# A minibinder for a Ruminobacter rhodanese-like protein

The starting design, a 94-residue helical minibinder, lays its first two helices along a long helical stretch of its target, a rhodanese-like domain-containing protein from Ruminobacter sp.

Target sequence: MESLDFWNELVSFVGRHPIISLLWAITLGYTVYYQIVIWRDGLKLLNSKNAIEMYNHDKAVLVDVRDIGEYSNGHLAGSVSVSSKDLLELKFSQVERFKDKIVVVVGKGYDDLVAYKCAKCLKKGGYKSVILNGGMQEWTMNNYPVVKG

Starting binder: SPTAKSDARIFSILVGIALAAVASLKRDAKERRRIAERAGDEEDLAKVSEIEEAIRTSQGMIALQLRLGKEDGGPAAIPVVAELTEQLDELRAQ

This is the structural model for those sequences.
């Protein structure tokens, strides 16, 4: 009843003020278009605390895209080593089992373009991907535990 | 008077929705710029600049709606327009 009264008032408003109504519709449509654009292409950073929380609740998987030597010398407990080359070539065989989880991409540190590109490639492959903010650099600076091997 | 009250209410709601939509887009654009700058992604920075220009365009269109709204025969009372203009100005300053 109240929503029907609102719609009647809106229709009357549009009839009395057609130029303002058209401008509003254009404004909203234009803004919403760009909102969809930014959502479609957007990557998000995930801080260490939220990454741990999501991993512990089985909502996320930690995917380390550093080379195998860096992974072996110290990595996040429970993280999986995945070839950055494979991801950049849109080859997802190593991560196919994680399709239903959020993929948290772990890189070297801040400003890791390879980790960023890997996360973008995962998104192109239909995965839900985010980047661990600060990668292994911030993880170790915060004295969080690492595993060797 | 009932018609004028209804028009002022509807106008305020519509402009408020547009302001909220622009605020949301601006918030997401700021975050995307921060990420692109940290990653050194020149292509993504160019995309963010395009979106920021779209935000400025939308803000200008809201400003035009506010100007038209307070003109003779328009749907809005001067206090309503002043309040919404302040909200727009705050959004632009962010």
């Amino acid at each position: 009843m109240e929503s029907l009264d609102f719609w009647n008032e809106l229709v009357s408003f549009v009839g009395r003020h057609p130029i303002i109504s058209l401008l509003w519709a254009i404004t909203l449509g234009y803004t919403v278009y760009y909102q969809i654009v930014i959502w479609r292409d957007g990557l998000k950073l995930l801080n260490s605390k939220n990454a741990i929380e999501m991993y512990n609740h089985d909502k996320a998987v930690l995917v380390d895209v550093r080379d195998i030597g860096e992974y072996s010398n110290g990595h996040l407990a429970g993280s999986v080593s995945v070839s950055s080359k494979d991801l950049l070539e849109l080859k997802f065989s190593q991560v196919e089992r994680f399709k239903d989880k959020i993929v948290v991409v772990v890189g070297k540190g801040y400003d890791d373009l390879v980790a960023y590109k890997c996360a973008k490639c995962l998104k192109k492959g239909g995965y839900k991907s985010v980047i661990l903010n600060g990668g292994m650099q911030e993880w170790t600076m915060n004295n969080y535990p690492v595993v060797k091997g | 008077s009932p018609t004028a009250k209804s028009d002022a209410r509807i106008f305020s709601i519509l402009v408020g929705i547009a302001l909220a939509a622009v605020a949301s887009l601006k918030r997401d654009a700021k975050e995307r710029r921060r990420i692109a700058e940290r990653a050194g992604d020149e292509e993504d920075l160019a995309k963010v600049s395009e979106i920021e220009e779209a935000i400025r365009t939308s803000q200008g269109m809201i400003a035009l709606q506010l100007r038209l709204g307070k003109e003779d025969g328009g749907p809005a009372a001067i206090p309503v327009v002043a309040e919404l203009t302040e909200q727009l100005d705050e959004l632009r300053a962010q």

At one end, binder D7, I10, F11 and L14 gather around target F13. In the middle, binder L25, D28 and S58 meet target T31 and Q35. At the other end, the turn between the binder's helices reaches target Y116 and K120.

All structures and outcomes here come from computer prediction, and none from experiment. Each round adds mutations to the running best, initially the starting design, and is compared with it. Mutations always refer to the binder.

## Along the two binder helices

What does I10L+R38M+E50V do in round 1?

Predicted binding stays about the same, so the starting design is kept. Binder L10 covers target F6, E9 and F13 as isoleucine did, and M38 replaces arginine against target Y110. Position 50 only grazes the target with either side chain.

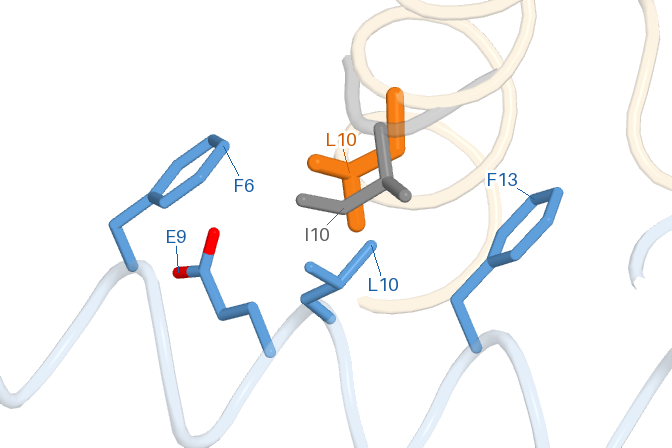
I10L beside target F6, E9, L10 and F13, with the old side chain gray, the new one orange and target residues blue. Here and below, any dashes link polar atoms that lie close in one sampled model; the text counts only contacts that most of the models share.

How does S6G+S24N+L64Q fare?

It makes no real difference to predicted binding and is set aside. Binder N24 preserves serine's hydrogen bond to target Q35, and Q64 still rests on target L23. Glycine at position 6 gives up only a marginal contact.

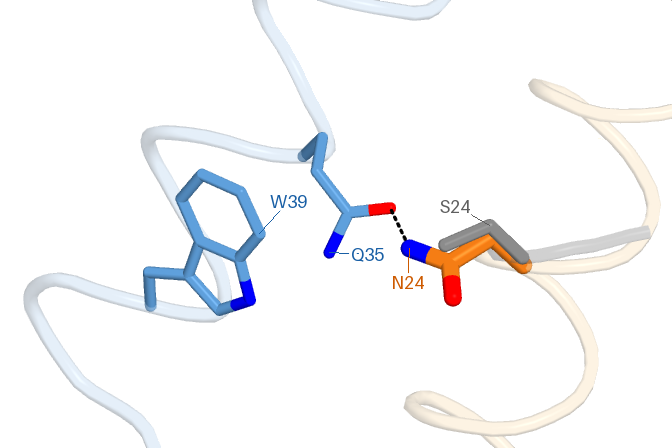
S24N with target Q35 and W39.

What comes of T3E+L14E+A21L+A54M?

The variant is expected to bind about as tightly as the starting design, which stays. Binder E14 loses target L10 but remains against target F13 and W24, and its backbone hydrogen bond survives. Binder L21 reaches target L28, perhaps compensating, while E3 and M54 keep their predecessors' partners.

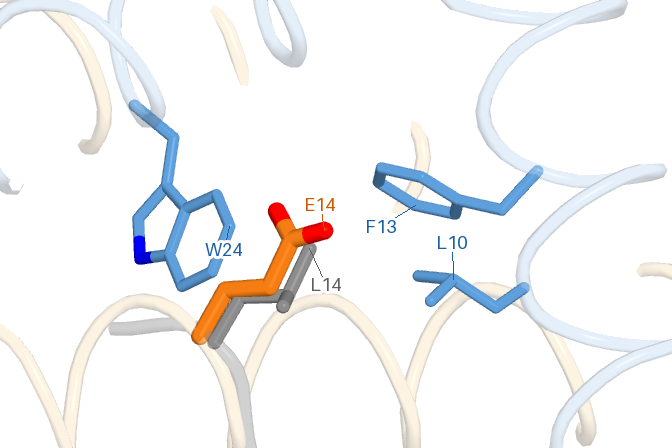
L14E among target L10, F13 and W24.

And D44F+M61Q+D72E+G73H, in round 4?

This design is predicted to bind more tightly and becomes the running best. Binder E72 and H73 reach a patch their predecessors hardly met: E72 hydrogen-bonds to target H17 and touches target I20, while H73 lies against target F13 and H17. Binder P75 loses its contacts there.

Binder Q61 trades methionine's broader packing for a hydrogen bond to target T27. Binder F44 abandons polar bonds to target Y116 and K120 and settles on target D41 and G42. No single mutation can take the credit.

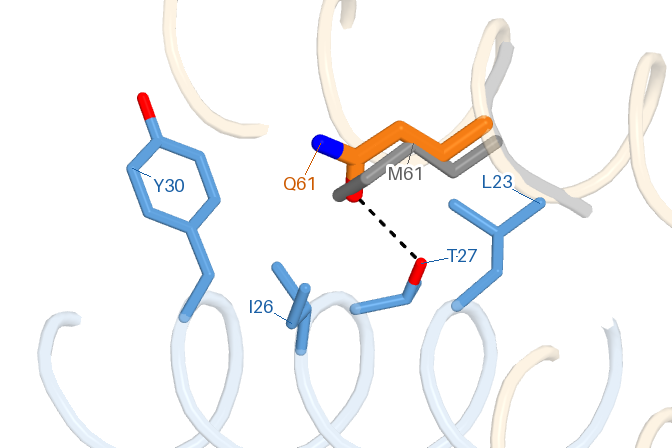
M61Q near target L23, I26, T27 and Y30.

## The turn between the helices

What happens with A39F alone?

Tighter binding is predicted, and the mutation is carried forward. Alanine touched only target Y116, whereas phenylalanine also reaches target L45, D111, D112 and L113. The ring probably fills space that a methyl group left empty. Next door, binder R38 gains hydrogen bonds to target N133 and the backbone of target Y110.

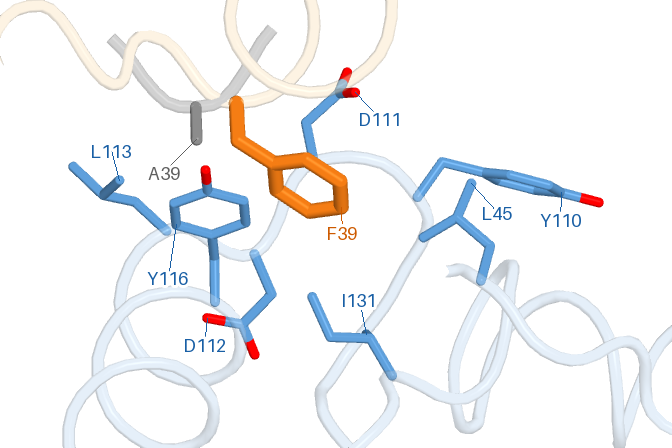
A39F amid target L45, Y110, D111, D112, L113, Y116 and I131.

Where does R9K+D28A+F39A+F44E lead?

It is predicted to bind more weakly and is dropped. Binder position 39 shrinks back to touching only target Y116, undoing the previous round's gain. Binder K9 loses the salt bridge to target E9, and A28 cannot hydrogen-bond to target Q35 or W39. A new salt bridge from binder E44 to target K120 apparently does not make up for these losses.

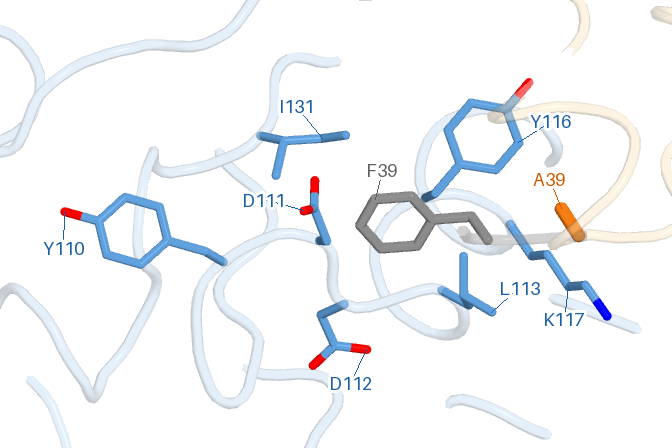
F39A with target Y110, D111, D112, L113, Y116 and K117.

## The target's long helical stretch

Does I13T+T57L+Q65R change anything?

Computed binding is essentially level, leaving the running best in place. Binder R65 keeps glutamine's contacts and adds a hydrogen bond to the backbone of target L23. Binder T13 sits closer to target F6, but L57 loosens from target Y30 and binder F11 loses target F13 and I20. The gains and losses may cancel.

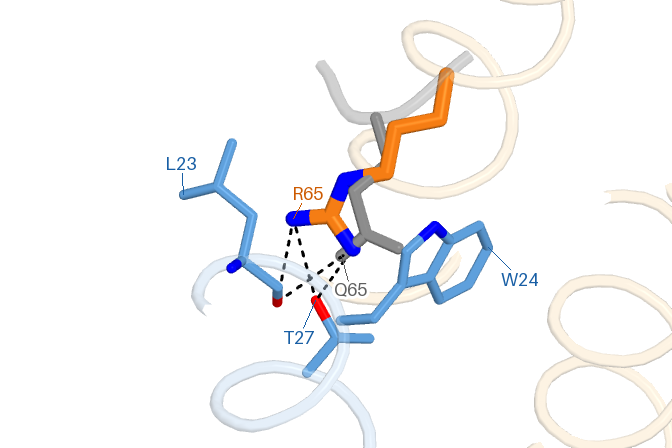
Q65R beside target L23, W24 and T27.

What follows from D7G+A21F+S58P in round 8?

Predicted binding is far weaker, and the variant is discarded. It cannot be placed on the target reliably, so explanations rest on the earlier structure. Glycine removes binder D7's salt bridge to target R16 and hydrogen bond to target H17. Proline removes binder S58's hydrogen bond to target T31 and may distort the second helix, while phenylalanine at 21 could crowd the interface.

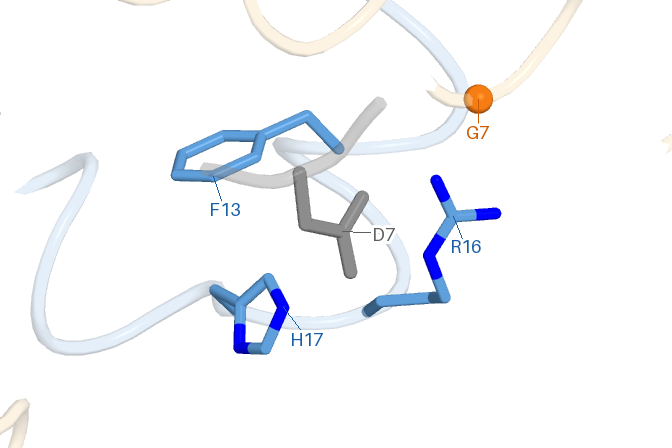
D7G near target F13, R16 and H17, with the variant laid onto the earlier design's pose.

How about D7Q+R38W+A54F?

This variant is also predicted to bind much more weakly and is not kept. Its position on the target is too uncertain to read contacts from. Glutamine lacks binder D7's charge, tryptophan cannot reproduce binder R38's polar network, and a rigid ring at 54 may fit poorly against target Y30 and Y34. Any of these could contribute.

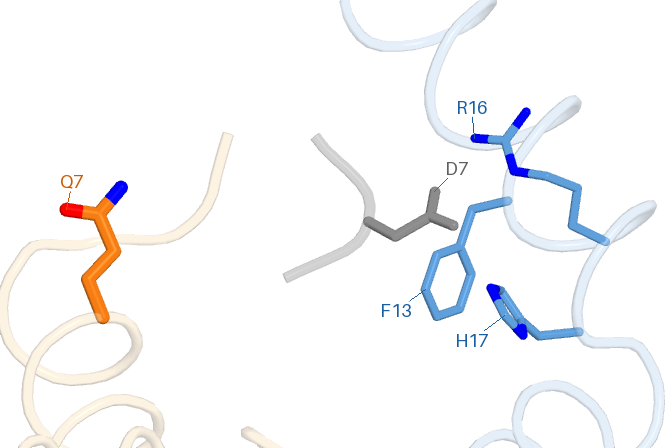
D7Q in the variant overlaid on the earlier design's pose, beside target F13, R16 and H17.

## The turn and the first helix

What is the effect of F11Y+V15N+D41L+F44Y?

The prediction is for much weaker binding, so the running best stands. Binder L41 touches target L113 and Y116 but loses aspartate's hydrogen bond to Y116 and salt bridge to target K120. Binder Y44 only skims the surface. Binder Y11 keeps target F13 and I20, though its hydroxyl may be unwelcome there, and N15 remains marginal. Losing the charge pair is one plausible cause.

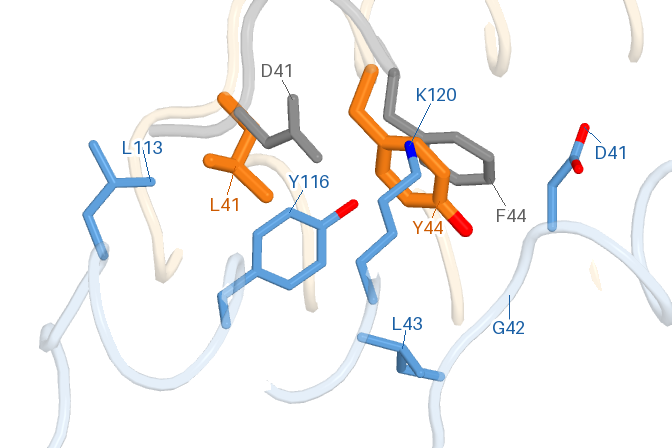
F44Y+D41L near target D41, G42, L43, L113, Y116 and K120.

How does round 11 go, with I35G+R38F+G69D?

It is expected to bind more weakly and is left behind. Glycine at 35 nearly loses target L45 and may also loosen the binder's helix. Binder F38 lies against target Y110 and D111 without arginine's hydrogen bonds or salt bridge. Position 69 barely reaches target I20 before or after.

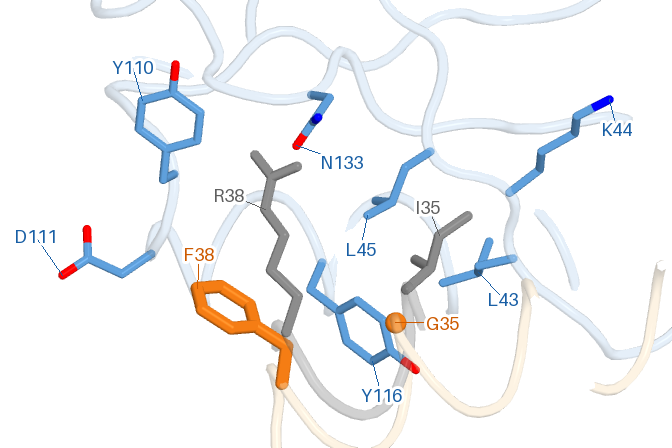
R38F+I35G with target L43, K44, L45, Y110, D111, Y116 and N133.

What does S24T do by itself?

Predicted binding hardly moves, and serine stays. Threonine loses the hydrogen bond to target Q35, and binder D28 loses its bond to target W39. Neither bond seems essential.

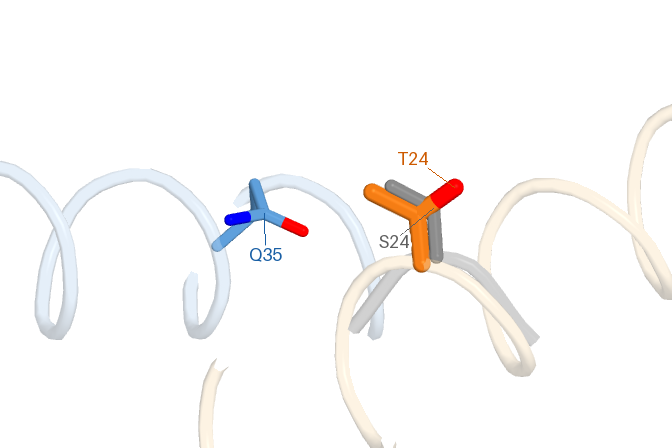
S24T next to target Q35.

What results from F11Y+L14I+F39E?

Binding is predicted to be far weaker, and the mutations are dropped. Binder E39 retains only target Y116 and brings a negative charge near the acidic target D111 and D112, a likely mismatch. Binder Y11 shifts from target I20 to W24, while I14 loses target L10 and the backbone hydrogen bond to target W24. Either end of the interface could be responsible.

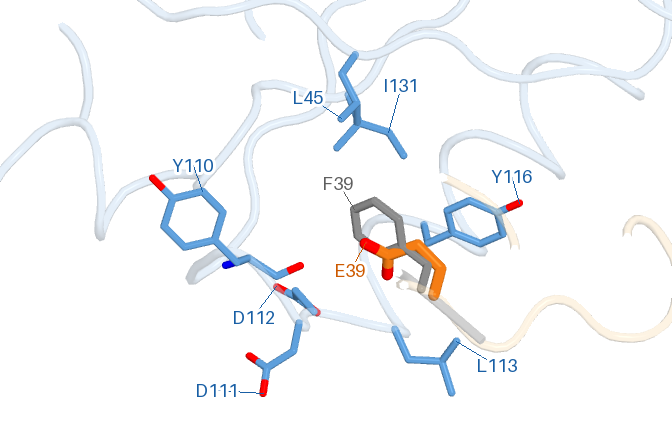
F39E among target L45, Y110, D111, D112, L113, Y116 and I131.

Where does I10V+R32Y+R38M land?

It comes out about even in predicted binding and is not adopted. Binder V10 exchanges target F6 for target L10. Binder Y32 keeps arginine's packing without placing a positive charge near target K44. Binder M38 gives up arginine's polar bonds and moves to target L45, which suggests those bonds are replaceable and may not explain round 11.

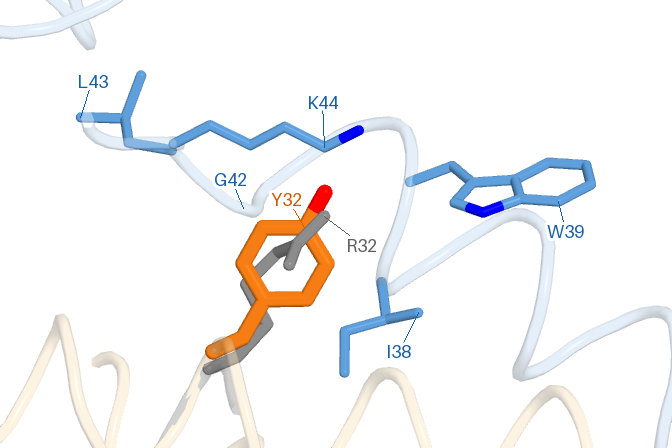
R32Y beside target I38, W39, G42, L43 and K44.

And D7N+I10A+R32D?

Again no clear change in binding is predicted, and the running best holds. Binder N7 loses the salt bridge to target R16 but keeps its contacts with target F13 and H17, so lost charge alone is unlikely to explain rounds 8 and 9. Binder A10 retains only target F13. Binder D32 retains only target I38, but removes the like-charge pairing with target K44.

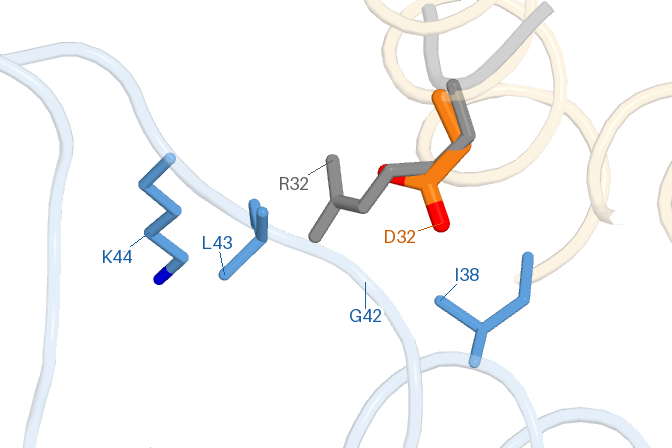
R32D near target I38, G42, L43 and K44.

## The second helix and the turn

What does F44D+A54K+Q61M bring in round 16?

The design is predicted to bind more tightly and takes over as the running best. Binder D44 recovers its hydrogen bond to target Y116 and salt bridge to target K120. Binder M61 trades the hydrogen bond to target T27 for packing on both T27 and Y30. Binder K54 lies against target Y30 and Y34, as alanine did, and its long carbon chain may suit those rings.

Positions 44 and 61 are back to their starting residues. That hints that round 4 owed its gain to E72 and H73, although no variant isolates them.

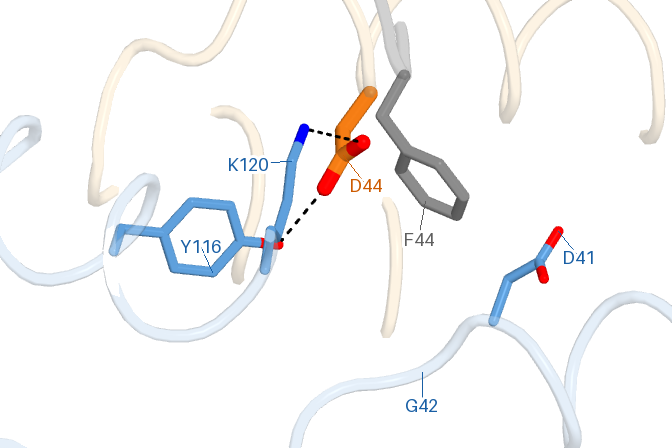
F44D with target D41, G42, Y116 and K120.

What happens with T3D+I35M+F39V?

Modelled binding is much weaker, so the variant is set aside. Binder D3 and M35 keep their predecessors' partners. Binder V39 picks up target L113 but loses target L45, Y110 and D112, and binder R38 loses its bond to target N133. Valine is probably too short for this site, though the other mutations may contribute.

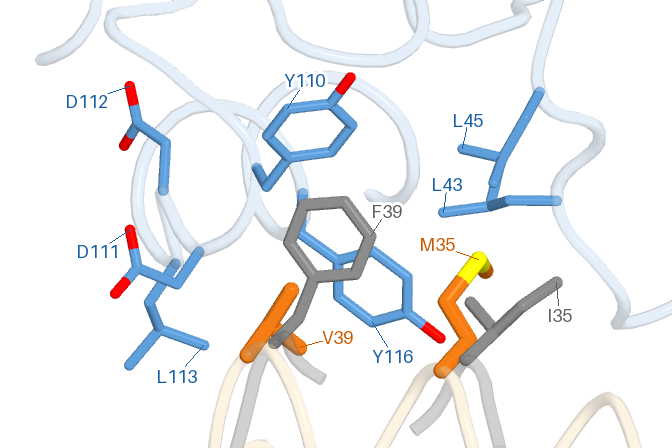
F39V+I35M among target L43, L45, Y110, D111, D112, L113 and Y116.

What does H73L do on its own?

The variant is expected to bind about equally well, and histidine is retained. Leucine still touches target H17 but loses the hydrogen bond to it and the contact with target F13. Those interactions appear dispensable.

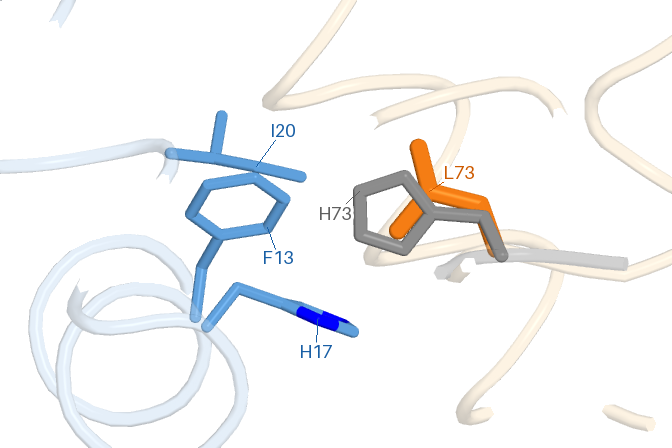
H73L beside target F13, H17 and I20.

## What this target wants from a binder

The overall best is the round 16 design, which carries A39F+A54K+D72E+G73H relative to the start. It is predicted to bind far more tightly, with a confidently modelled interface.

Final binder: SPTAKSDARIFSILVGIALAAVASLKRDAKERRRIAERFGDEEDLAKVSEIEEKIRTSQGMIALQLRLGKEEHGPAAIPVVAELTEQLDELRAQ

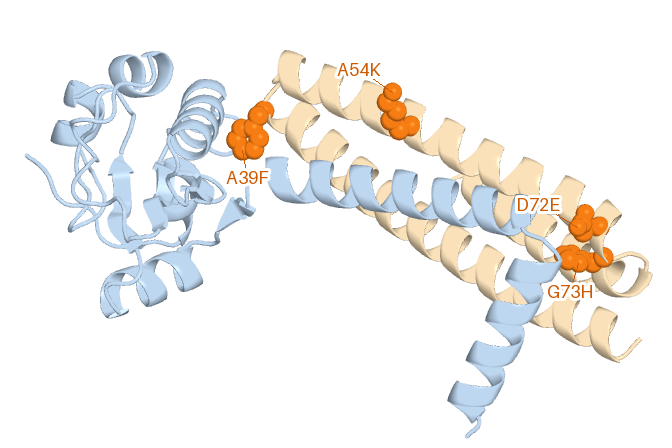
The whole final complex, with the target pale blue, the binder pale orange and side chains that differ from the start as orange spheres.

The predictions most clearly favor a large aromatic side chain at binder position 39, between target L45, Y116 and the loop from Y110 to D112. Phenylalanine helps on its own, while every variant replacing it with alanine, valine or glutamate is predicted to bind more weakly.

With less certainty, they favor acidic residues at binder 41 and 44 facing target K120, a hydrophobic side chain at 35 against target L45, and flexible chains at 54 and 61 along target Y30. They also favor residues at 72 and 73 long enough to reach target H17. Binder F11, D28 and S58 are worth keeping, as is aspartate or asparagine at 7. Binder positions 10, 24 and 32 tolerate variety.

The changes to avoid, each seen only alongside others, are glycine at 7 or 35, proline at 58, tyrosine at 11, leucine at 41, and aromatic rings at 21, 38 or 54.